# Changing a nanobody against a Paraburkholderia lacunae cytoplasmic protein

The target is a cytoplasmic protein from Paraburkholderia lacunae: MIEDRDLALEVSNRMLKINASIDDSIIFVQQHCSVEEIERFKMAMGEVMYKVFEEALIPIYKKHPDLVPKGQRVSGIND

The starting nanobody, numbered sequentially along its chain, is: QVQLVESGGGSAQPGGSLRLSCAVSGSISNLVMLGWFRQAPGKQRELVARIFSGSGEINYADSVKGRFTISRDNGWNTVYLQSNSLKPEDSAVYYCNVAILSDKGFLFDLYWGQGTQVTVSS

This is the structural model for those sequences.
């Protein structure tokens, strides 16, 4: 993925902020929408967040394992 | 917490079949993805097949398309991999994997089984 560790750190932080914003939207839906709407939105956005994690974050963490956030179990990297 | 136990591994002849099972226990209310990965000696762990719990989207590695089928029971307590037309290059340790949506800033907790060996004789 990205060779330079400082650039990889910046990109990984940007990707984590994107997923955090999606999570904030899930929280908003949980507070204001029906149970059925919450379930559908959360499942759909969970898949989007997983693809960001798998396609962007995992390759960065494979190259730079020290960037894995504390408390996170990432397959084949910090098991 | 989630626990995964693989079974169904073993030896097969080329062209044979094996059915792998993964027993999933624990809290799965935020489960997003279940998958099978494999790792041969000296190689990186690679995706074999996965299924998304919400959409039902299924993805296969190109090397197994048309030969392997991922499935699950209605409760997501068991995930299967039907492995047909086996080749020596399918020999590996096969791992079950689940991704759980977390409320932490990392957003996903990944869980892995201990693995089950598949050996296809040459």
């Amino acid at each position: 993925m990205i060779e330079d560790r400082d650039l990889a750190l910046e990109v990984s932080n940007r990707m984590l902020k994107i997923n955090a914003s999606i999570d904030d939207s899930i929280i908003f839906v949980q507070q204001h929408c029906s149970v059925e709407e919450i379930e559908r939105f959360k499942m759909a956005m969970g898949e989007v967040m997983y693809k960001v994690f798998e396609e962007a974050l995992i390759p960065i963490y494979k190259k730079h394992p020290d960037l894995v956030p504390k408390g996170q179990r990432v397959s084949g990297i910090n098991d | 917490q989630v626990q995964l136990v693989e079974s169904g591994g073993g030896s097969a002849q080329p062209g044979g079949s094996l059915r792998l099972s993964c027993a999933v226990s624990g809290s799965i209310s935020n489960l997003v993805m279940l998958g099978w990965f494999r790792q041969a000696p000296g190689k990186q762990r690679e995706l074999v097949a996965r299924i998304f719990s919400g959409s039902g989207e299924i993805n296969y590695a190109d090397s197994v398309k048309g030969r392997f089928t991922i499935s699950r029971d209605n409760g997501w307590n068991t995930v299967y991999l039907q492995s047909n037309s086996l080749k020596p290059e399918d020999s590996a340790v096969y791992y079950c994997n689940v991704a759980i949506l977390s409320d932490k800033g990392f957003l996903f907790d990944l869980y892995w089984g201990q693995g089950t060996q598949v050996t296809v004789s040459s």

All structures and binding outcomes here are computed, and none is measured in an assay.

## S53T

Binder S53, in CDR2, grazes target M43. Is predicted binding lost with S53T?

No, it is preserved, and the starting design remains the reference, the best so far. Threonine also just grazes M43, so its extra methyl seems to add little.

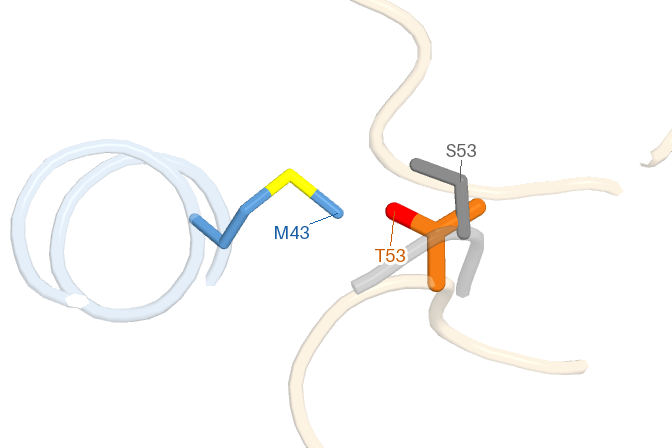
S53T beside target M43, with the old side chain gray, the new one orange and target residues blue. Only one of the repeated predictions is pictured each time, with dashes for its possible hydrogen bonds; the discussion ignores those that don't recur across predictions.

## M33R + L101R + K104T

Binder M33 (CDR1) rests on target Y50, binder L101 (CDR3) rests on target M49, and binder K104 has no steady partner. How does this variant bind compared with the reference?

It is predicted to bind much as the reference does, and is not kept. R33 packs against and hydrogen-bonds to target Y50, R101 forms a salt bridge with target D23, and T104 brushes the target. Lost packing on target M49 and G46 may offset the polar gains.

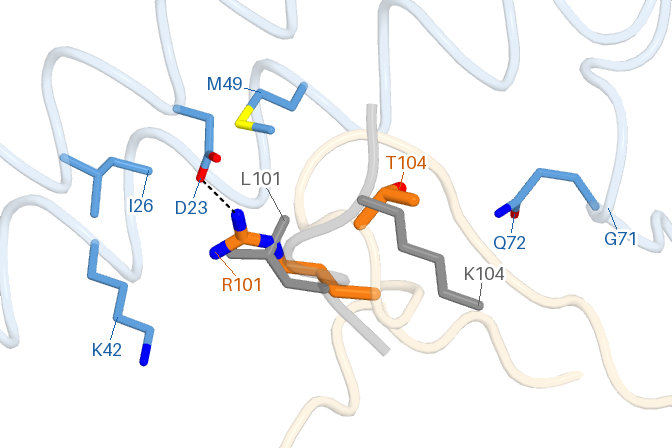
L101R + K104T near target D23, M49 and Q72.

## M33I + F108Y + L110H

Binder M33 touches target Y50. In CDR3, F108 lies against target M49, Y50 and F53, and L110 against target F53. Is predicted binding tighter, looser or the same?

Looser, with no reliable pose to inspect. A hydroxyl and a histidine may suit this greasy patch poorly, but the three changes cannot be separated.

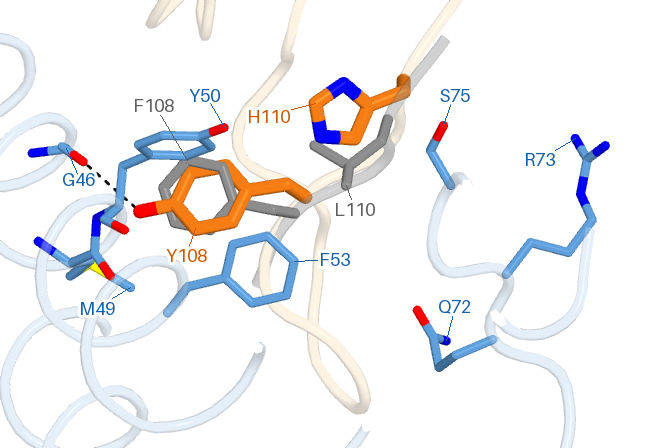
F108Y + L110H near target M49, Y50 and F53.

## M33L

Binder M33 leans on target Y50. Does M33L cost anything in predicted binding?

No, binding holds, and the reference stays. Leucine meets the same ring, suggesting that either hydrophobic side chain serves.

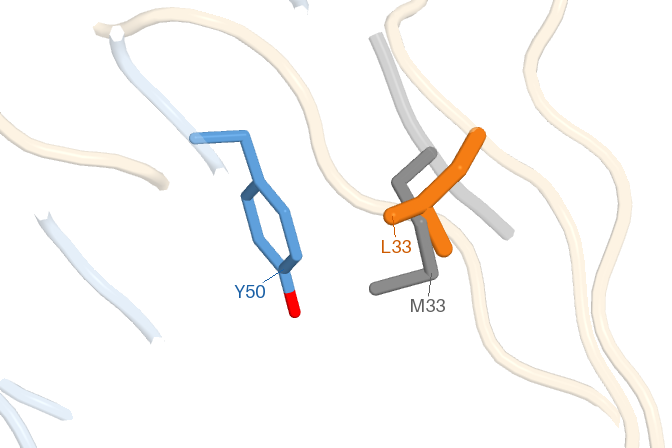
M33L beside target Y50.

## V32M + L101V + F108L

Binder V32 contacts target G46 and Y50, while binder L101 and F108 share target M49. Is this variant expected to outperform the reference?

No, it is predicted to bind far more weakly, and its placement is uncertain. All three residues stay hydrophobic, so shape may be what matters here.

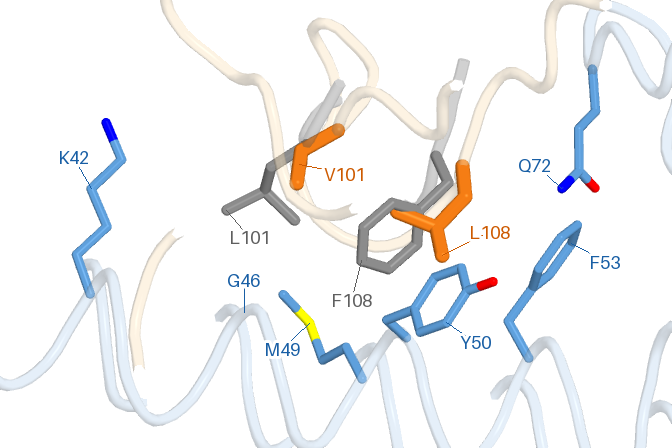
L101V + F108L near target M49, Y50 and F53.

## S55E

Binder S55 hydrogen-bonds to target E47 through both backbone and side chain. With S55E, is modelled binding tightened or loosened?

Seemingly neither, so serine stays. E55 only skims E47, while binder L107 gains packing on target L16 and P69. Either that compensates or the hydrogen bonds contribute little.

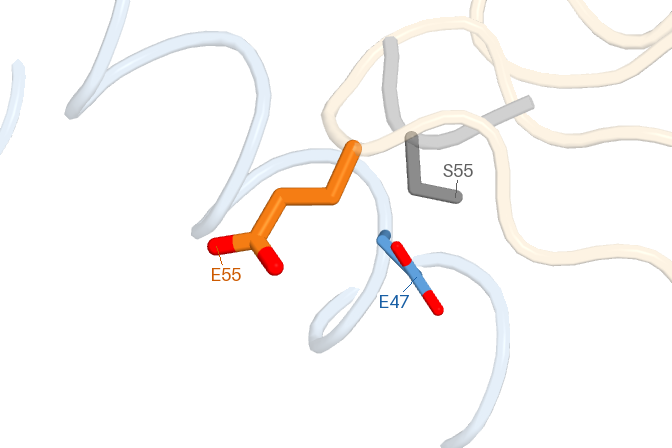
S55E beside target E47.

## F108W

Binder F108 covers target M49, Y50 and F53. Is predicted binding lost with F108W?

No, it is preserved, though the change is not adopted. The pose shifts, and tryptophan keeps target Y50 and F53 but leaves M49. Binder R50 now also packs against target Y50. A larger ring apparently fits without benefit.

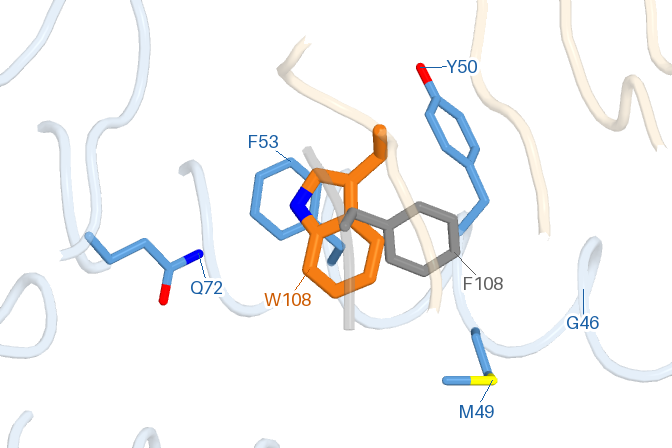
F108W near target M49, Y50 and F53.

## F52H

Binder F52, in CDR2, lies across target E47, Y50 and K51. How does F52H compare with the reference?

It is predicted to bind more weakly, and no dependable pose emerges. This lone change implicates position 52 directly: a smaller, more polar ring probably covers the tyrosine and the neighbouring carbon chains less well.

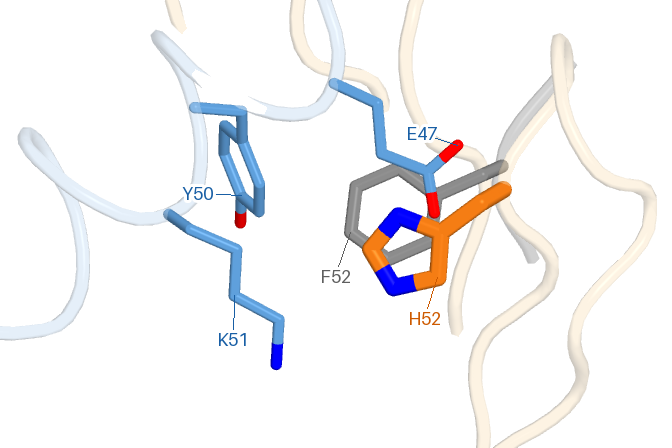
F52H near target E47, Y50 and K51.

## L31F + F52G + F108V

Binder L31 has no steady contact, while binder F52 and F108 both touch target Y50. What is the predicted verdict: tighter, looser or the same?

Far looser, with no settled pose. Removing two rings from around Y50 is the likely cause, though L31F is never tested alone.

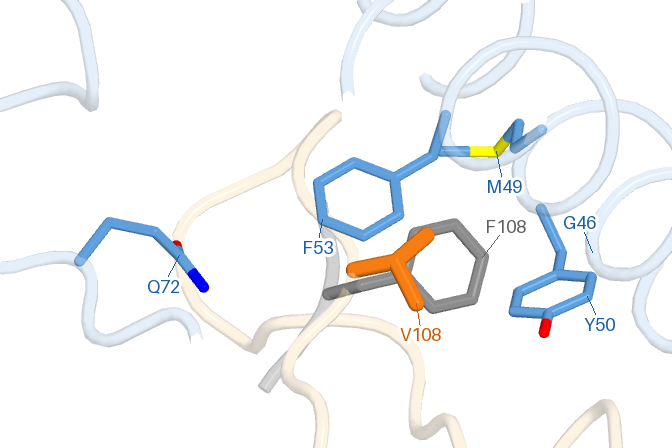
F108V near target M49, Y50 and F53.

## F106M + F108E + L110D

Binder F106 grazes target L16, and binder F108 and L110 both meet target F53. Do these changes cost any predicted binding?

Yes, binding is lost, and the model cannot place the variant reliably. Putting charge against the hydrophobic patch, especially at binder position 108, is a plausible reason.

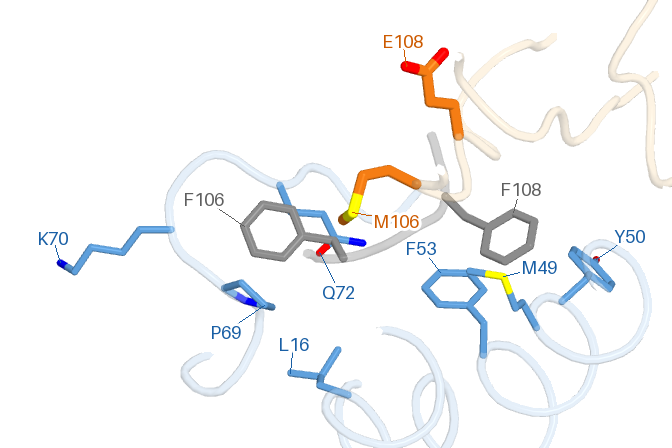
F106M + F108E near target L16, M49, Y50 and F53.

## F52R + G54P + F108N

Binder F52 and F108 both contact target Y50, and binder G54 skims target M43 and E47. Is this variant predicted to outperform the reference?

No, it underperforms and has no trustworthy pose. Both rings give way to polar groups, and proline may also strain CDR2.

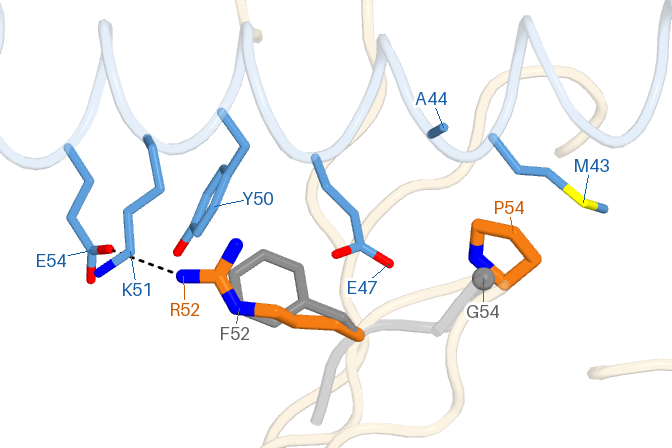
F52R + G54P near target M43, E47, Y50 and K51.

## M33L + L101Q + F106Y

Binder M33 sits on target Y50 and binder L101 on target M49, while binder F106 just reaches target L16. Is modelled binding tightened or loosened?

Tightened, by the look of it, and this becomes the reference. L33 keeps its contact, Q101 only brushes target G46 and M49, and Y106 settles on target N19 and A20. Binder L107 meets target P69, and binder D109 and L110 hydrogen-bond to the backbone of target R73. Binder N30 and V32 let go of target K42 and G46, respectively.

M33L alone is neutral, so the gain probably involves the wider reach of CDR3, though neither change there is isolated.

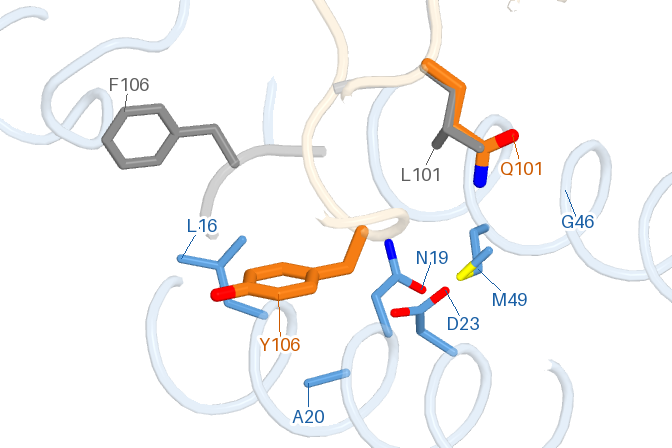
L101Q + F106Y near target N19, A20 and M49, with the earlier binder laid onto the variant's pose.

## A99I

Binder A99, in CDR3, touches target Y50. Is predicted binding lost with A99I?

No, it is gained, and I99 is carried forward. The larger side chain probably fills the space against Y50 better. Binder N30 regains target K42, and binder Q101 hydrogen-bonds to target D23 and packs against M49. The bonds to target R73 disappear, as does binder L110's contact with target F53.

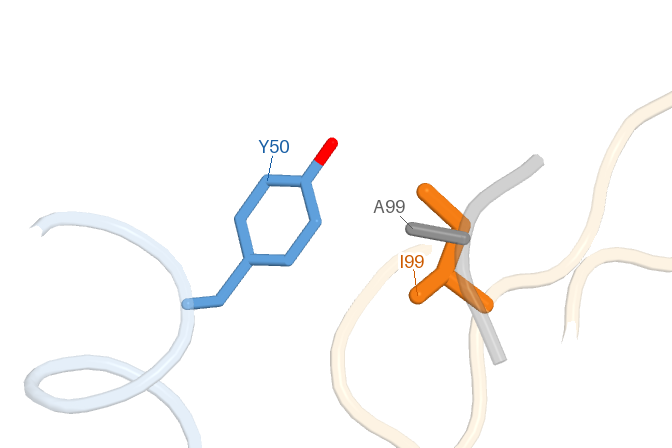
A99I beside target Y50.

## G54K + G105L + Y106N

Binder G54 skims target M43 and E47, binder G105 skims target D23 and M49, and binder Y106 rests on target L16, N19 and A20. How does this variant compare with the reference?

It is predicted to bind far more weakly, with no clear pose. Side chains may crowd the two glycine sites, and asparagine offers less packing surface than tyrosine.

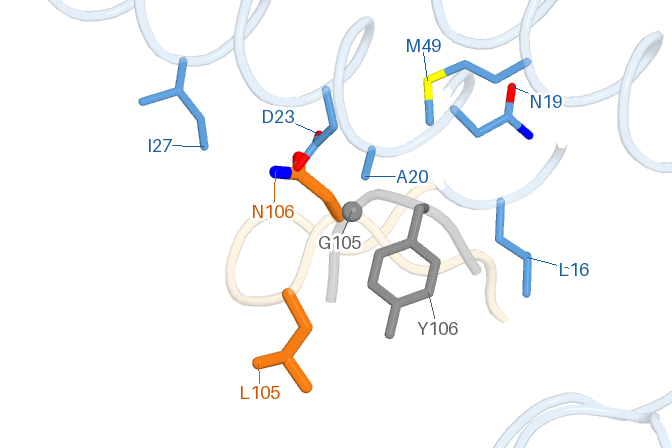
G105L + Y106N near target L16, N19, A20 and D23, with the variant laid onto the earlier design's pose.

## N30G + R50K + I99V

Binder N30 hydrogen-bonds to target K42, binder R50 forms a salt bridge with target E54, and binder I99 meets target Y50. Is predicted binding tighter, looser or the same?

Looser. K50 and V99 keep their partners, but G30 has none. Binder F52 and E57 lose target K51, and binder Q101 loses target D23. Renewed bonds to target R73 apparently do not make up for this.

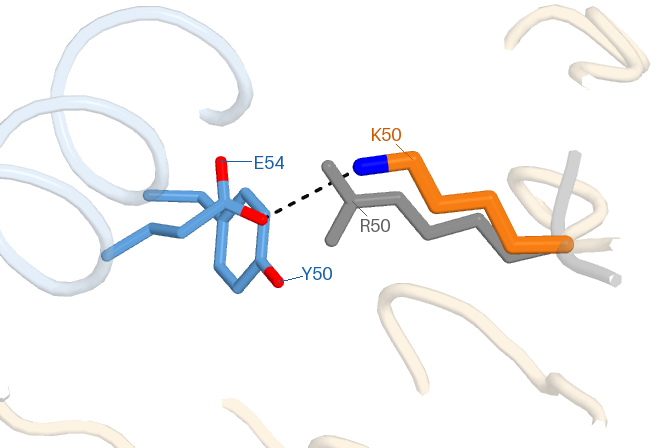
R50K near target Y50 and E54.

## I100Q + D103E + L110E

Binder I100 and D103 have no steady contacts, and binder L110 grazes target Q72, R73 and S75. Do these changes cost any predicted binding?

No, they gain binding and give a new reference. Q100 and E103 remain without steady partners, and E110 only brushes target R73, V74 and S75. In CDR1, S29 now hydrogen-bonds to target K42, and N30 packs against K42 and switches its bond to that residue's backbone. Polar residues may suit these seemingly exposed sites, but their own contacts do not explain the gain.

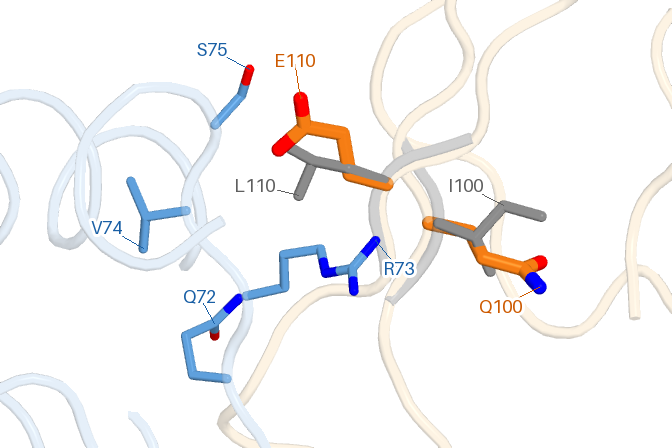
I100Q + L110E with target Q72, R73, V74 and S75.

## K104T

Binder K104 lightly touches target D23 and K70. Is K104T expected to outperform the reference?

No, they perform alike, and lysine stays. T104 has no steady partner, binder Y106 gains target L16, and binder Q101 loses target M49. Position 104 looks peripheral.

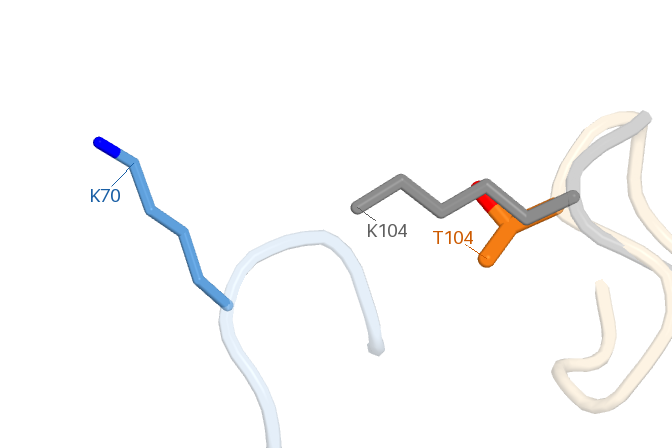
K104T near target K70.

## N30D + E57G + G105A

Binder N30 holds target K42, binder E57 pairs with target K51 while lying near target E47, and binder G105 skims target D23 and M49. Is modelled binding tightened or loosened?

Greatly loosened, by the look of it. D30 forms a salt bridge with target K42 and A105 presses on target D23, but G57 touches nothing steadily. Binder S29, V32 and Q101 lose target K42, G46 and D23, respectively. Target K51, without its acidic partner, now lies near binder R50. That repulsion and crowding at D23 may outweigh the new bridge.

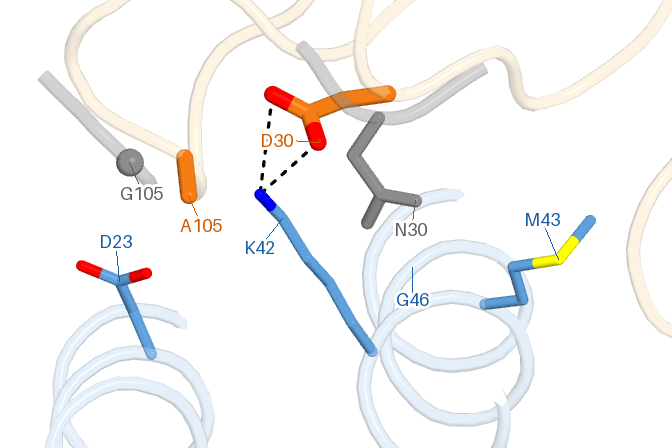
N30D + G105A near target D23 and K42.

## L33I + Y106K + F108I

Binder L33 touches target Y50, and binder Y106 covers target N19 and A20. Binder F108 lies on target M49, Y50 and F53, with a backbone bond to target Q72. Is predicted binding lost with these changes?

Yes, it declines sharply. I33 keeps target Y50, but I108 misses target M49, and K106 only grazes target Q72. Binder L107 takes over the bond to Q72, and CDR1 keeps just one hydrogen bond to target K42. Losing two broad rings is the likely cause.

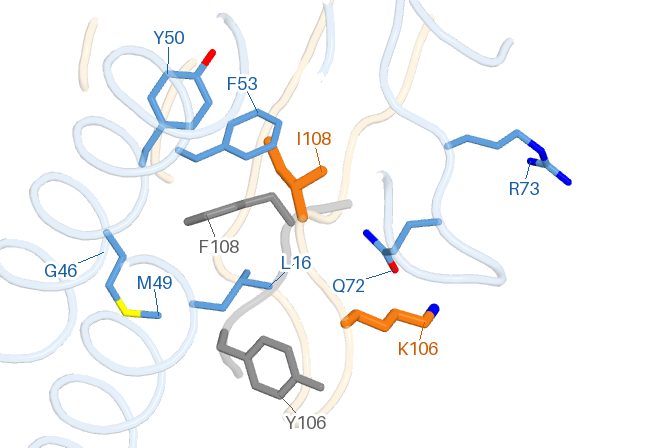
Y106K + F108I near target M49, Y50, F53 and Q72.

## What this target wants

The best design carries M33L + A99I + I100Q + L101Q + D103E + F106Y + L110E and is predicted to bind far better than the start: QVQLVESGGGSAQPGGSLRLSCAVSGSISNLVLLGWFRQAPGKQRELVARIFSGSGEINYADSVKGRFTISRDNGWNTVYLQSNSLKPEDSAVYYCNVIQQSEKGYLFDEYWGQGTQVTVSS

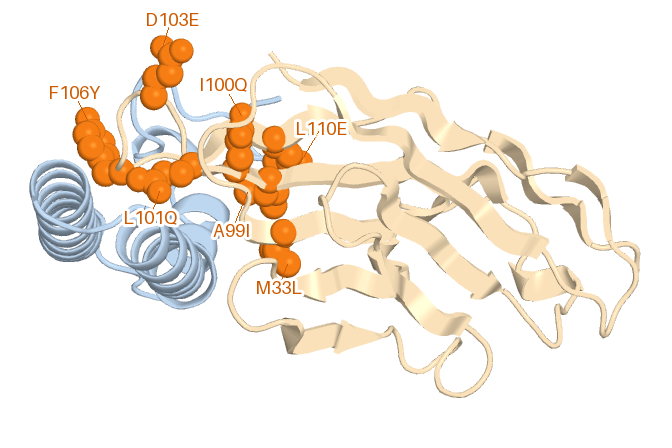
The final complex, with the target pale blue, the binder pale orange and side chains that differ from the start as orange spheres.

The predictions favor a hydrophobic core around target M49, Y50 and F53, supplied by binder V32, L33, F52, I99 and F108. Single changes support phenylalanine over histidine at binder position 52 and isoleucine over alanine at 99. Position 108 tolerates tryptophan, while every other replacement there, always made alongside other changes, weakens predicted binding.

Around that core, the favored design sets binder Y106 on target N19 and A20, and binder L107 on target P69 and Q72. Polar partners complete the rim: binder S29 and N30 for target K42, binder Q101 for target D23, and binder R50 and E57 for target E54 and K51. Binder positions 53, 55 and 104 appear more forgiving.

The predictions argue against shrinking the core's rings or making them polar, and, less certainly, against replacing binder G54 or G105. They also give no reason to trade existing packing or hydrogen bonds for a new salt bridge.